Researcher: The target is pyridoxal phosphate homeostasis protein from Bacillota: MSIKENIELLKQDVKRVCEGCNRDSKDIIIVAVTKTVNIQGMKEAIECGLTDIGENRVQEMMDKIESFDESVNWHMIGHLQRNKVKYIIDKVNLIHSLDGVKLADEIQRQSIKHNKMTDVLIEVNIGDEDTKFGIKPDEITSFARTIAGYSNIRLRGLMTVAPFETEPEKVRPLMKMMHQKYIELKLLNLENTLIDTLSMGMSNDYRIALEEGATMIRVGSLIFGERS

The starting binder is: QRLSREEIARRARRLPEEDALRVLRAVLEAEGVDIDDLDDGDFLDEFIQVFGDEIELEDLPPEERERTERLRRRALEEFRRQKQ

Backbone model:
């Protein structure tokens, strides 16, 4: 099936799921995950209305960013090393992967240099696995208070990458916990924040993520096909 | 000619664990990454750049996914041990 057909099916399914849980699909942002996707494939997705583009690697984002105009919203959804912030800070619209003070310091420094307010999500290690990215769930509040103190960083919410499960329903308890943490964060009403984004759900589990309150999903293979 | 990252990842996932760890170190050295300057998260990022992240592993057989996860844990443990 073509990229266009895949996107039409995805949008249709998102609408169906949202209607089933009394949500408006127009409030859902679909981030097209474009790692390993060429410029032509990305342009096809954008023509279908997916203007939120997610990249996992700084170098790949840099190689692609000059081929698109300001209508594209760039998401850094992979781990962001401090020494690479300078390459994307001017163009990136949302960094999903904030998980430490050293990274926040560098984002702040580069944001000042570019006279920019930079939007971020806190990445949460919801499965509490030693080999995964993100802060621990019980550290969200304290870390968010720290982030709220940066003049050039605006916290927009939370992101998680749920553990891979062959039975997608097994992730539902973790996604439910993410939503609880997101609501708790929102109720803190911290200065310099705008808590409106819960980024969770990928090709295998986005239906569950939507049912559990995701505002943003990150879909690659369902749009562009399997990567080899 | 140099192999692509995708080709390196494919080959590395099939190696014995000690050989796969040697490949990881060699790739990092060739790219000028000083492993002593990395924290745990940065190291894990370099690992997934070589061996694949959760999305790239979705299409692999379950046994290959599990083997890669074991390799990731071992790599992190050895990285931590070398920094002691």
């Amino acid at each position: 099936m073509s990229i266009k057909e895949n996107i039409e099916l995805l949008k249709q399914d998102v609408k169906r799921v949202c209607e089933g849980c009394n949500r408006d699909s127009k409030d859902i942002i679909i981030v097209a995950v474009t790692k390993t996707v060429n410029i032509q494939g990305m342009k096809e997705a954008i023509e279908c209305g997916l203007t939120d583009i997610g990249e996992n690697r700084v170098q790949e984002m840099m190689d692609k960013i000059e081929s698109f105009d300001e209508s594209v919203n760039w998401h850094m959804i992979g781990h962001l090393q401090r020494n690479k912030v300078k390459y994307i800070i001017d163009k990136v619209n949302l960094i999903h992967s904030l998980d430490g003070v050293k990274l926040a310091d560098e984002i702040q420094r580069q944001s000042i240099k570019h006279n920019k307010m930079t939007d971020v999500l806190i990445e949460v290690n919801i499965g509490d696995e030693d080999t995964k990215f993100g802060i621990k769930p019980d550290e969200i509040t304290s870390f968010a208070r720290t982030i709220a103190g940066y003049s050039n960083i605006r916290l927009r919410g939370l992101m998680t990458v749920a553990p891979f499960e062959t039975e997608p329903e097994k992730v539902r308890p973790l996604m439910k916990m993410m939503h609880q943490k997101y609501i708790e964060l929102k109720l803190l009403n911290l200065e310099n924040t705008l808590i409106d984004t819960l980024s969770m759900g990928m090709s295998n589990d986005y239906r569950i993520a939507l049912e559990e309150g995701a505002t943003m999903i990150r879909v690659g293979s369902l749009i562009f096909g399997e990567r080899s | 000619q140099r192999l692509s990252r995708e080709e390196i990842a494919r080959r590395a996932r099939r190696l014995p664990e000690e050989d796969a760890l040697r490949v990881l170190r060699a790739v990092l050295e060739a790219e000028g990454v000083d492993i002593d300057d990395l924290d745990d998260g940065d190291f894990l990022d370099e690992f997934i750049q070589v061996f694949g992240d959760e999305i790239e592993l979705e299409d692999l057989p379950p046994e290959e996914r599990e083997r890669t996860e074991r390799l990731r844990r071992r790599a992190l443990e050895e990285f931590r041990r070398q920094k002691q």

Modeller: All structures and binding changes here are computed predictions, not laboratory measurements.

Researcher: With the starting binder as the template, our best design so far, what is expected of L38K/D42R?

Modeller: Binding is likely impaired. Binder L38 only grazes target Q81, while D42 hydrogen-bonds to target H79 and rests against Q81. The variant has no reliable pose, but added positive charge may suit this patch poorly, given target R82 nearby.

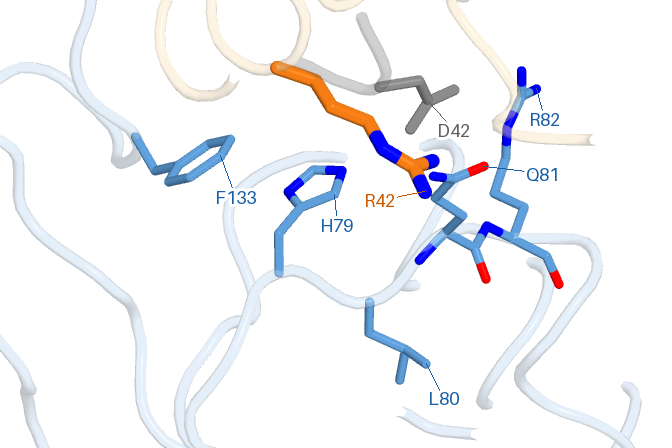
Binder D42R near target H79, Q81 and R82, with the old side chain gray, the new one orange and target residues blue. Here and below, any dashes link polar atoms that lie close in one sampled model; the description keeps to bonds found in a majority of the models.

Researcher: How does R73E/R80Y rank against the template?

Modeller: Below it in predicted binding. Binder R73 lies against target T131, and R80 forms a salt bridge with target D130. The variant cannot be placed confidently. Tyrosine cannot keep that charge pair, and glutamate might repel D130.

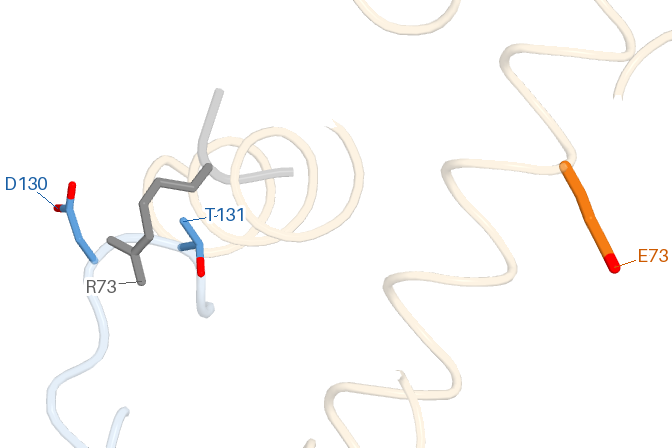
Binder R73E beside target D130 and T131.

Researcher: Is Q49H/E54R likely to hurt the interaction?

Modeller: Yes, it is predicted to. Binder Q49 hydrogen-bonds to target R57, and E54 pairs with target K132. Both interactions are at risk, but without a dependable pose neither mutation can be singled out.

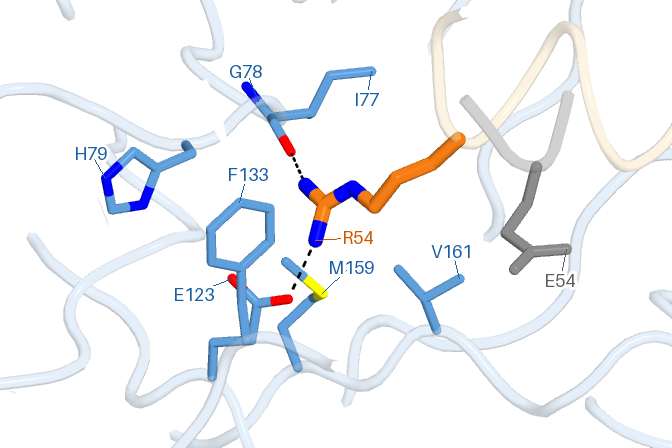
Binder E54R with target H79, F133 and V161.

Researcher: What is the expected outcome of R5E/E6R/I55Q?

Modeller: Binding likely improves, and this becomes the template. Binder R5 sat against the like-charged target R57, whereas E5 forms salt bridges with target R57 and K84 and a backbone hydrogen bond with Q59. Binder E6 hardly reached target T36, while R6 packs there and pairs with target E60, though it lies close to R57.

Binder I55 packed against target M202. Q55 keeps that contact, adds V161, and hydrogen-bonds to target R218 and the I77 backbone, suggesting a site that rewards a polar tip. The pose also shifts, taking binder D42 off target H79 and Q81, so the credit cannot be divided.

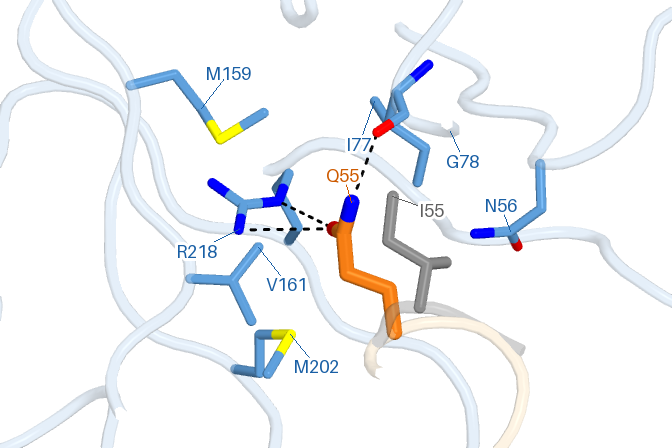
Binder I55Q among target I77, V161, M202 and R218.

Researcher: Where does A9Q/R65L/E66Y rank?

Modeller: Below the template, by prediction. Binder A9 brushes target R57, R65 packs against target F164, and E66 just reaches that ring. No clear pose emerges, and the old contacts do not explain why greasier neighbours for F164 fail to help.

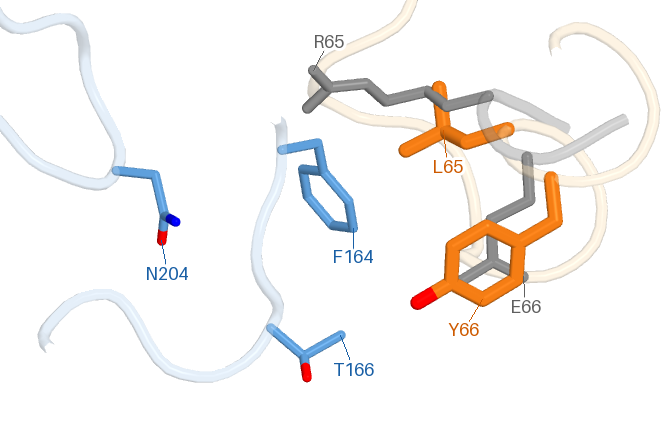
Binder R65L/E66Y near target F164, T166 and N204.

Researcher: Does Q55I/D59Y/P62L hurt binding?

Modeller: Yes, the predicted interaction weakens, with no settled pose. Isoleucine cannot make binder Q55's side-chain hydrogen bonds. Binder D59 pairs with target K35 and hydrogen-bonds to S221, and tyrosine removes its charge. Binder P62, which rests on target F164, changes too, so any of these could matter.

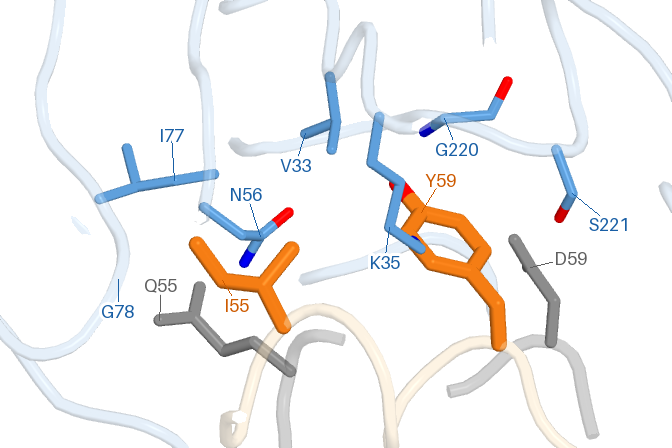
Binder Q55I/D59Y with target K35, I77 and S221.

Researcher: What should I expect from Q55T/D59P?

Modeller: Much poorer predicted binding, and an uncertain pose. Threonine is polar but probably too short to span target I77 and R218 as binder Q55 does. Proline gives up the salt bridge to target K35 and may distort the binder's loop.

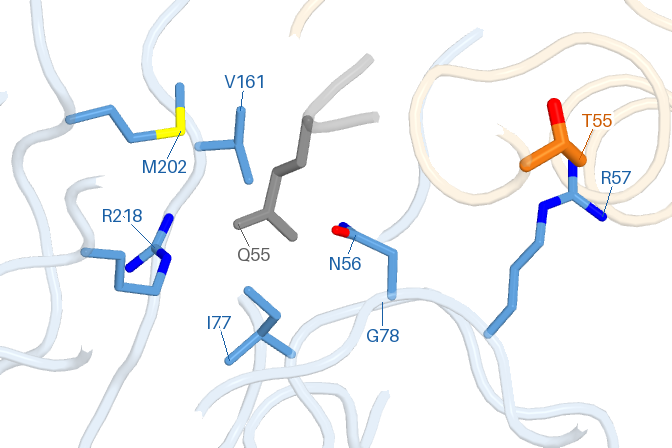
Binder Q55T near target I77, M202 and R218.

Researcher: How does E5D/R6E/Q49D compare with the template?

Modeller: It is predicted to rank lower, without a trustworthy pose. Aspartate keeps binder E5's charge but shortens its reach toward target R57 and K84. R6E puts an acid opposite target E60. Q49D shortens a residue that now packs against target Q81 and hydrogen-bonds to K84.

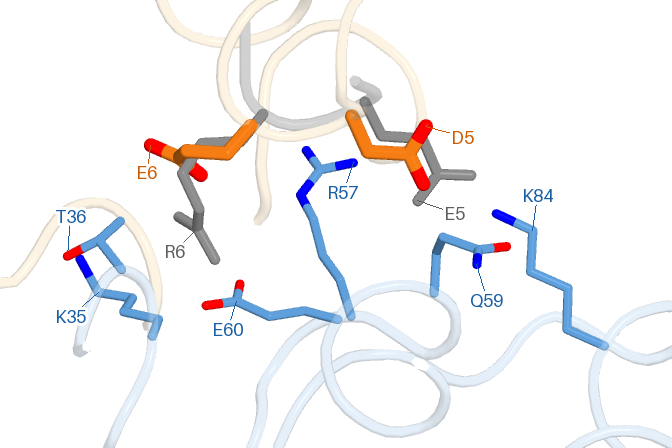
Binder E5D/R6E with target R57, E60 and K84.

Researcher: Would E5Y/R6Q/A9D harm the interaction?

Modeller: Yes, according to the prediction. The binder gives up the charges that pair E5 with target R57 and K84, and R6 with target E60. An acid at position 9, near target R57, apparently cannot compensate, although the pose is too uncertain to inspect.

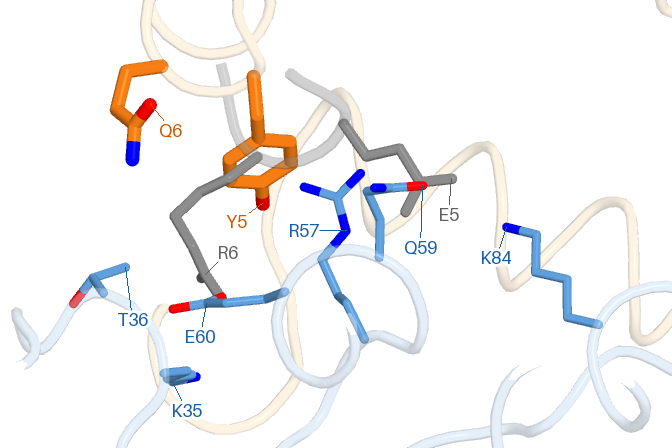
Binder E5Y/R6Q near target T36, R57, E60 and K84.

Researcher: What is the outlook for I48S/D59P?

Modeller: Binding is likely impaired severely, and the pose is unresolved. Binder I48 packs against target H79 and F133, where serine offers less surface. D59P again removes a partner for target K35. Its presence in both large drops so far makes it a suspect, though it is never tested alone.

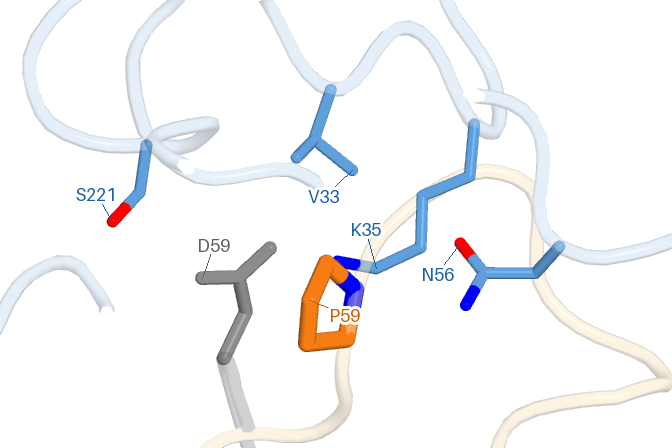
Binder D59P beside target K35 and S221.

Researcher: And where does D42E/I48S rank?

Modeller: Above the template in predicted binding, so it takes over. Binder D42 paired with target R82, and the longer E42 reaches K102 as well. S48 loses target H79 but still touches F133. The extra salt bridge plausibly helps, and serine's acceptability here points further toward D59P in the previous round.

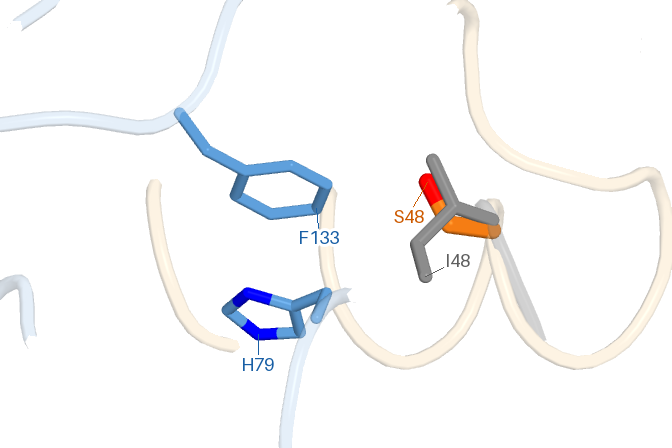
Binder I48S beside target H79 and F133.

Researcher: Is E5P/E56I/R73M likely to hurt?

Modeller: Yes, predicted binding falls sharply and no pose is convincing. Binder E5 and E56 both form salt bridges with target R57, so losing them together may leave that arginine uncompensated. Proline could also disturb the binder's first helix, while R73M alters a contact with target T131.

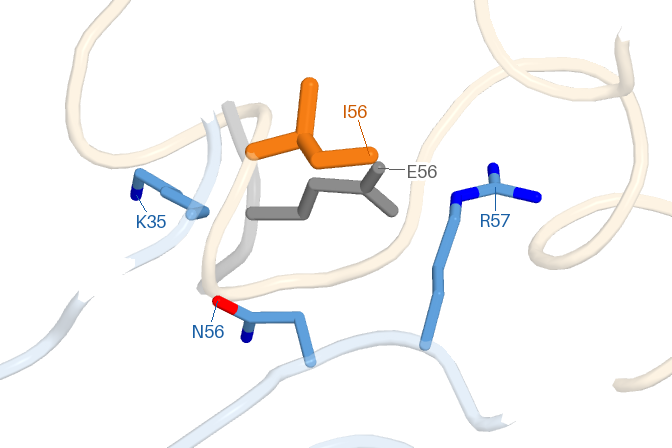
Binder E56I near target K35, N56 and R57.

Researcher: What is expected of E5Q/E58Q/R72Q?

Modeller: A large loss of predicted binding, with no reliable placement. Glutamine has nearly the shape of binder E5 but lacks the charge for target R57 and K84. Binder E58 packs against target M202, and R72 against target T131, so those changes may contribute too.

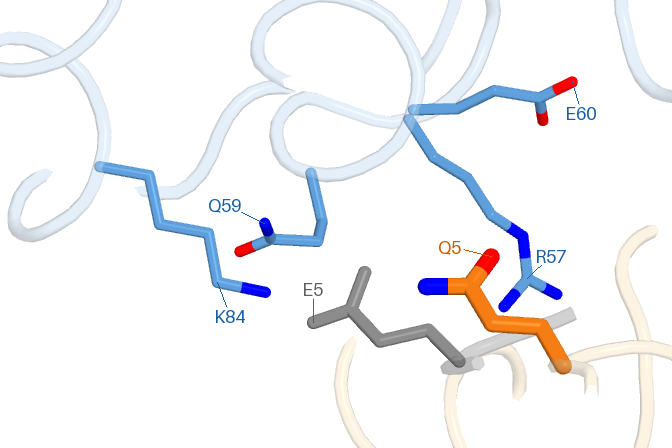
Binder E5Q with target R57, Q59 and K84.

Researcher: How does E5Q/E54Q rank?

Modeller: Below the template in the predictions. Binder Q5 still lies against target R57 but loses its salt bridges. Q54 stays against target K132 and adds V161, but the charge pair with K132 is gone. Packing alone seems insufficient to replace these charges.

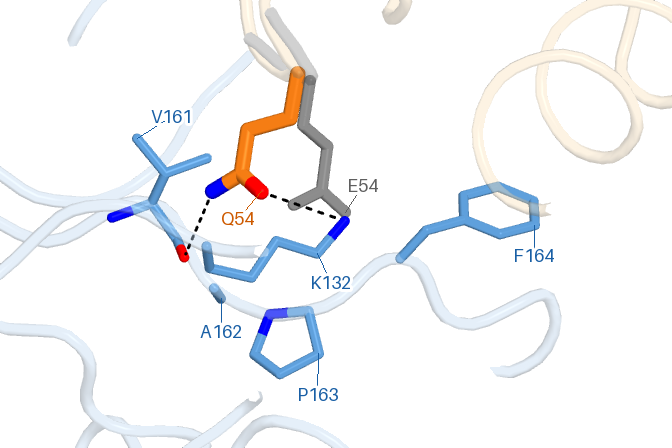
Binder E54Q near target K132 and V161.

Researcher: Does S4T/G41E/D45S hurt the interaction?

Modeller: No, it is predicted to help greatly and becomes the template. Binder position 4 has no lasting target contact either way, and position 41 loses a faint touch on target F133. S45 keeps D45's hydrogen bonds to target H79 and Q81, while no longer packing against Q81. A small, neutral hydroxyl may fit more comfortably, but the contacts do not explain so large a gain.

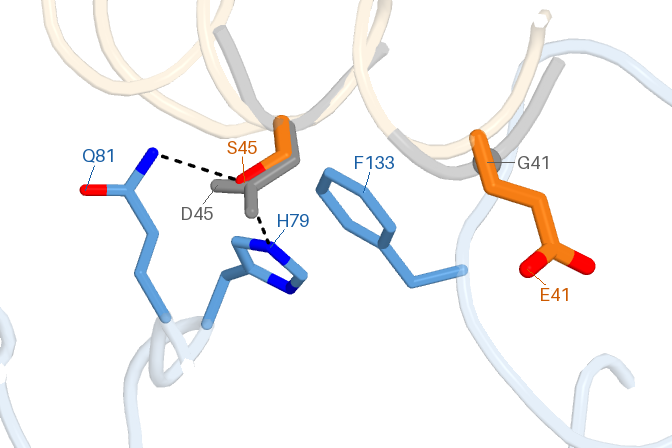
Binder D45S/G41E near target H79, Q81 and F133.

Researcher: What is the expected outcome of R6Q/E54R/L60V?

Modeller: Binding likely improves, and these mutations are kept. Binder Q6 gives up the salt bridge with target E60 but packs against T36 and R57. Binder R54 trades its pairing with target K132 for one with E129, packs against V161 and P163, and hydrogen-bonds to the V161 backbone. That may outweigh the like charge of K132. Binder position 60 makes no steady contact before or after.

Both R6Q and E54R appeared in earlier losing rounds, so companion mutations or the template probably matter.

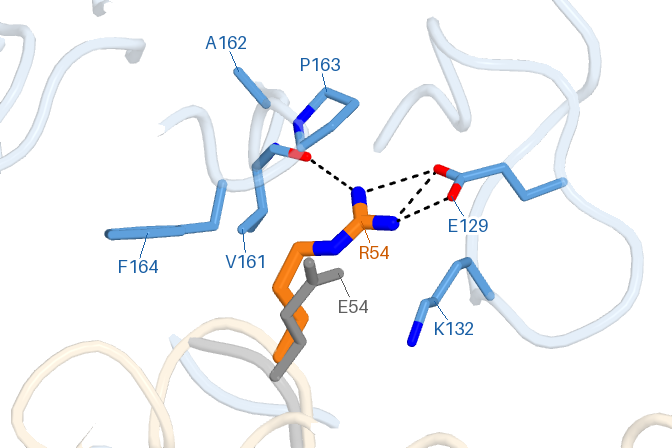
Binder E54R among target E129, K132, V161 and P163.

Researcher: Which design is best overall?

Modeller: This latest template, with a confidently modelled interface and far better predicted binding than the start: QRLTEQEIARRARRLPEEDALRVLRAVLEAEGVDIDDLDDEEFLSEFSQVFGDRQELEDVPPEERERTERLRRRALEEFRRQKQ

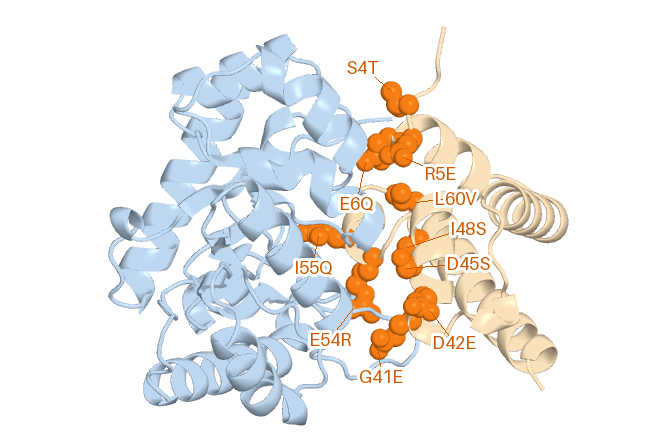
The final complex, with the target pale blue, the binder pale orange and side chains that differ from the start as orange spheres.

Researcher: What does this target want from a binder?

Modeller: The predictions favor acids facing its basic residues: binder E5 for target K84, E56 for R57, E42 for R82 and K102, and D59 for K35. Around the target's loop from E129 to F133, they favor mixed charges, with binder R54 facing E129, R80 facing D130 and E69 facing K132, while binder L44 packs against T131 and F133.

They also favor polar side chains of suitable length. Binder Q55 reaches target R218 and the I77 backbone, Q49 hydrogen-bonds to target K84, and serines suffice at binder positions 45 and 48, beside target H79 and F133 respectively.

They disfavor combinations that neutralize or shorten binder E5, replace Q55 with isoleucine or threonine, or put proline at position 5 or 59. Since every round changes several residues, these preferences remain inferences.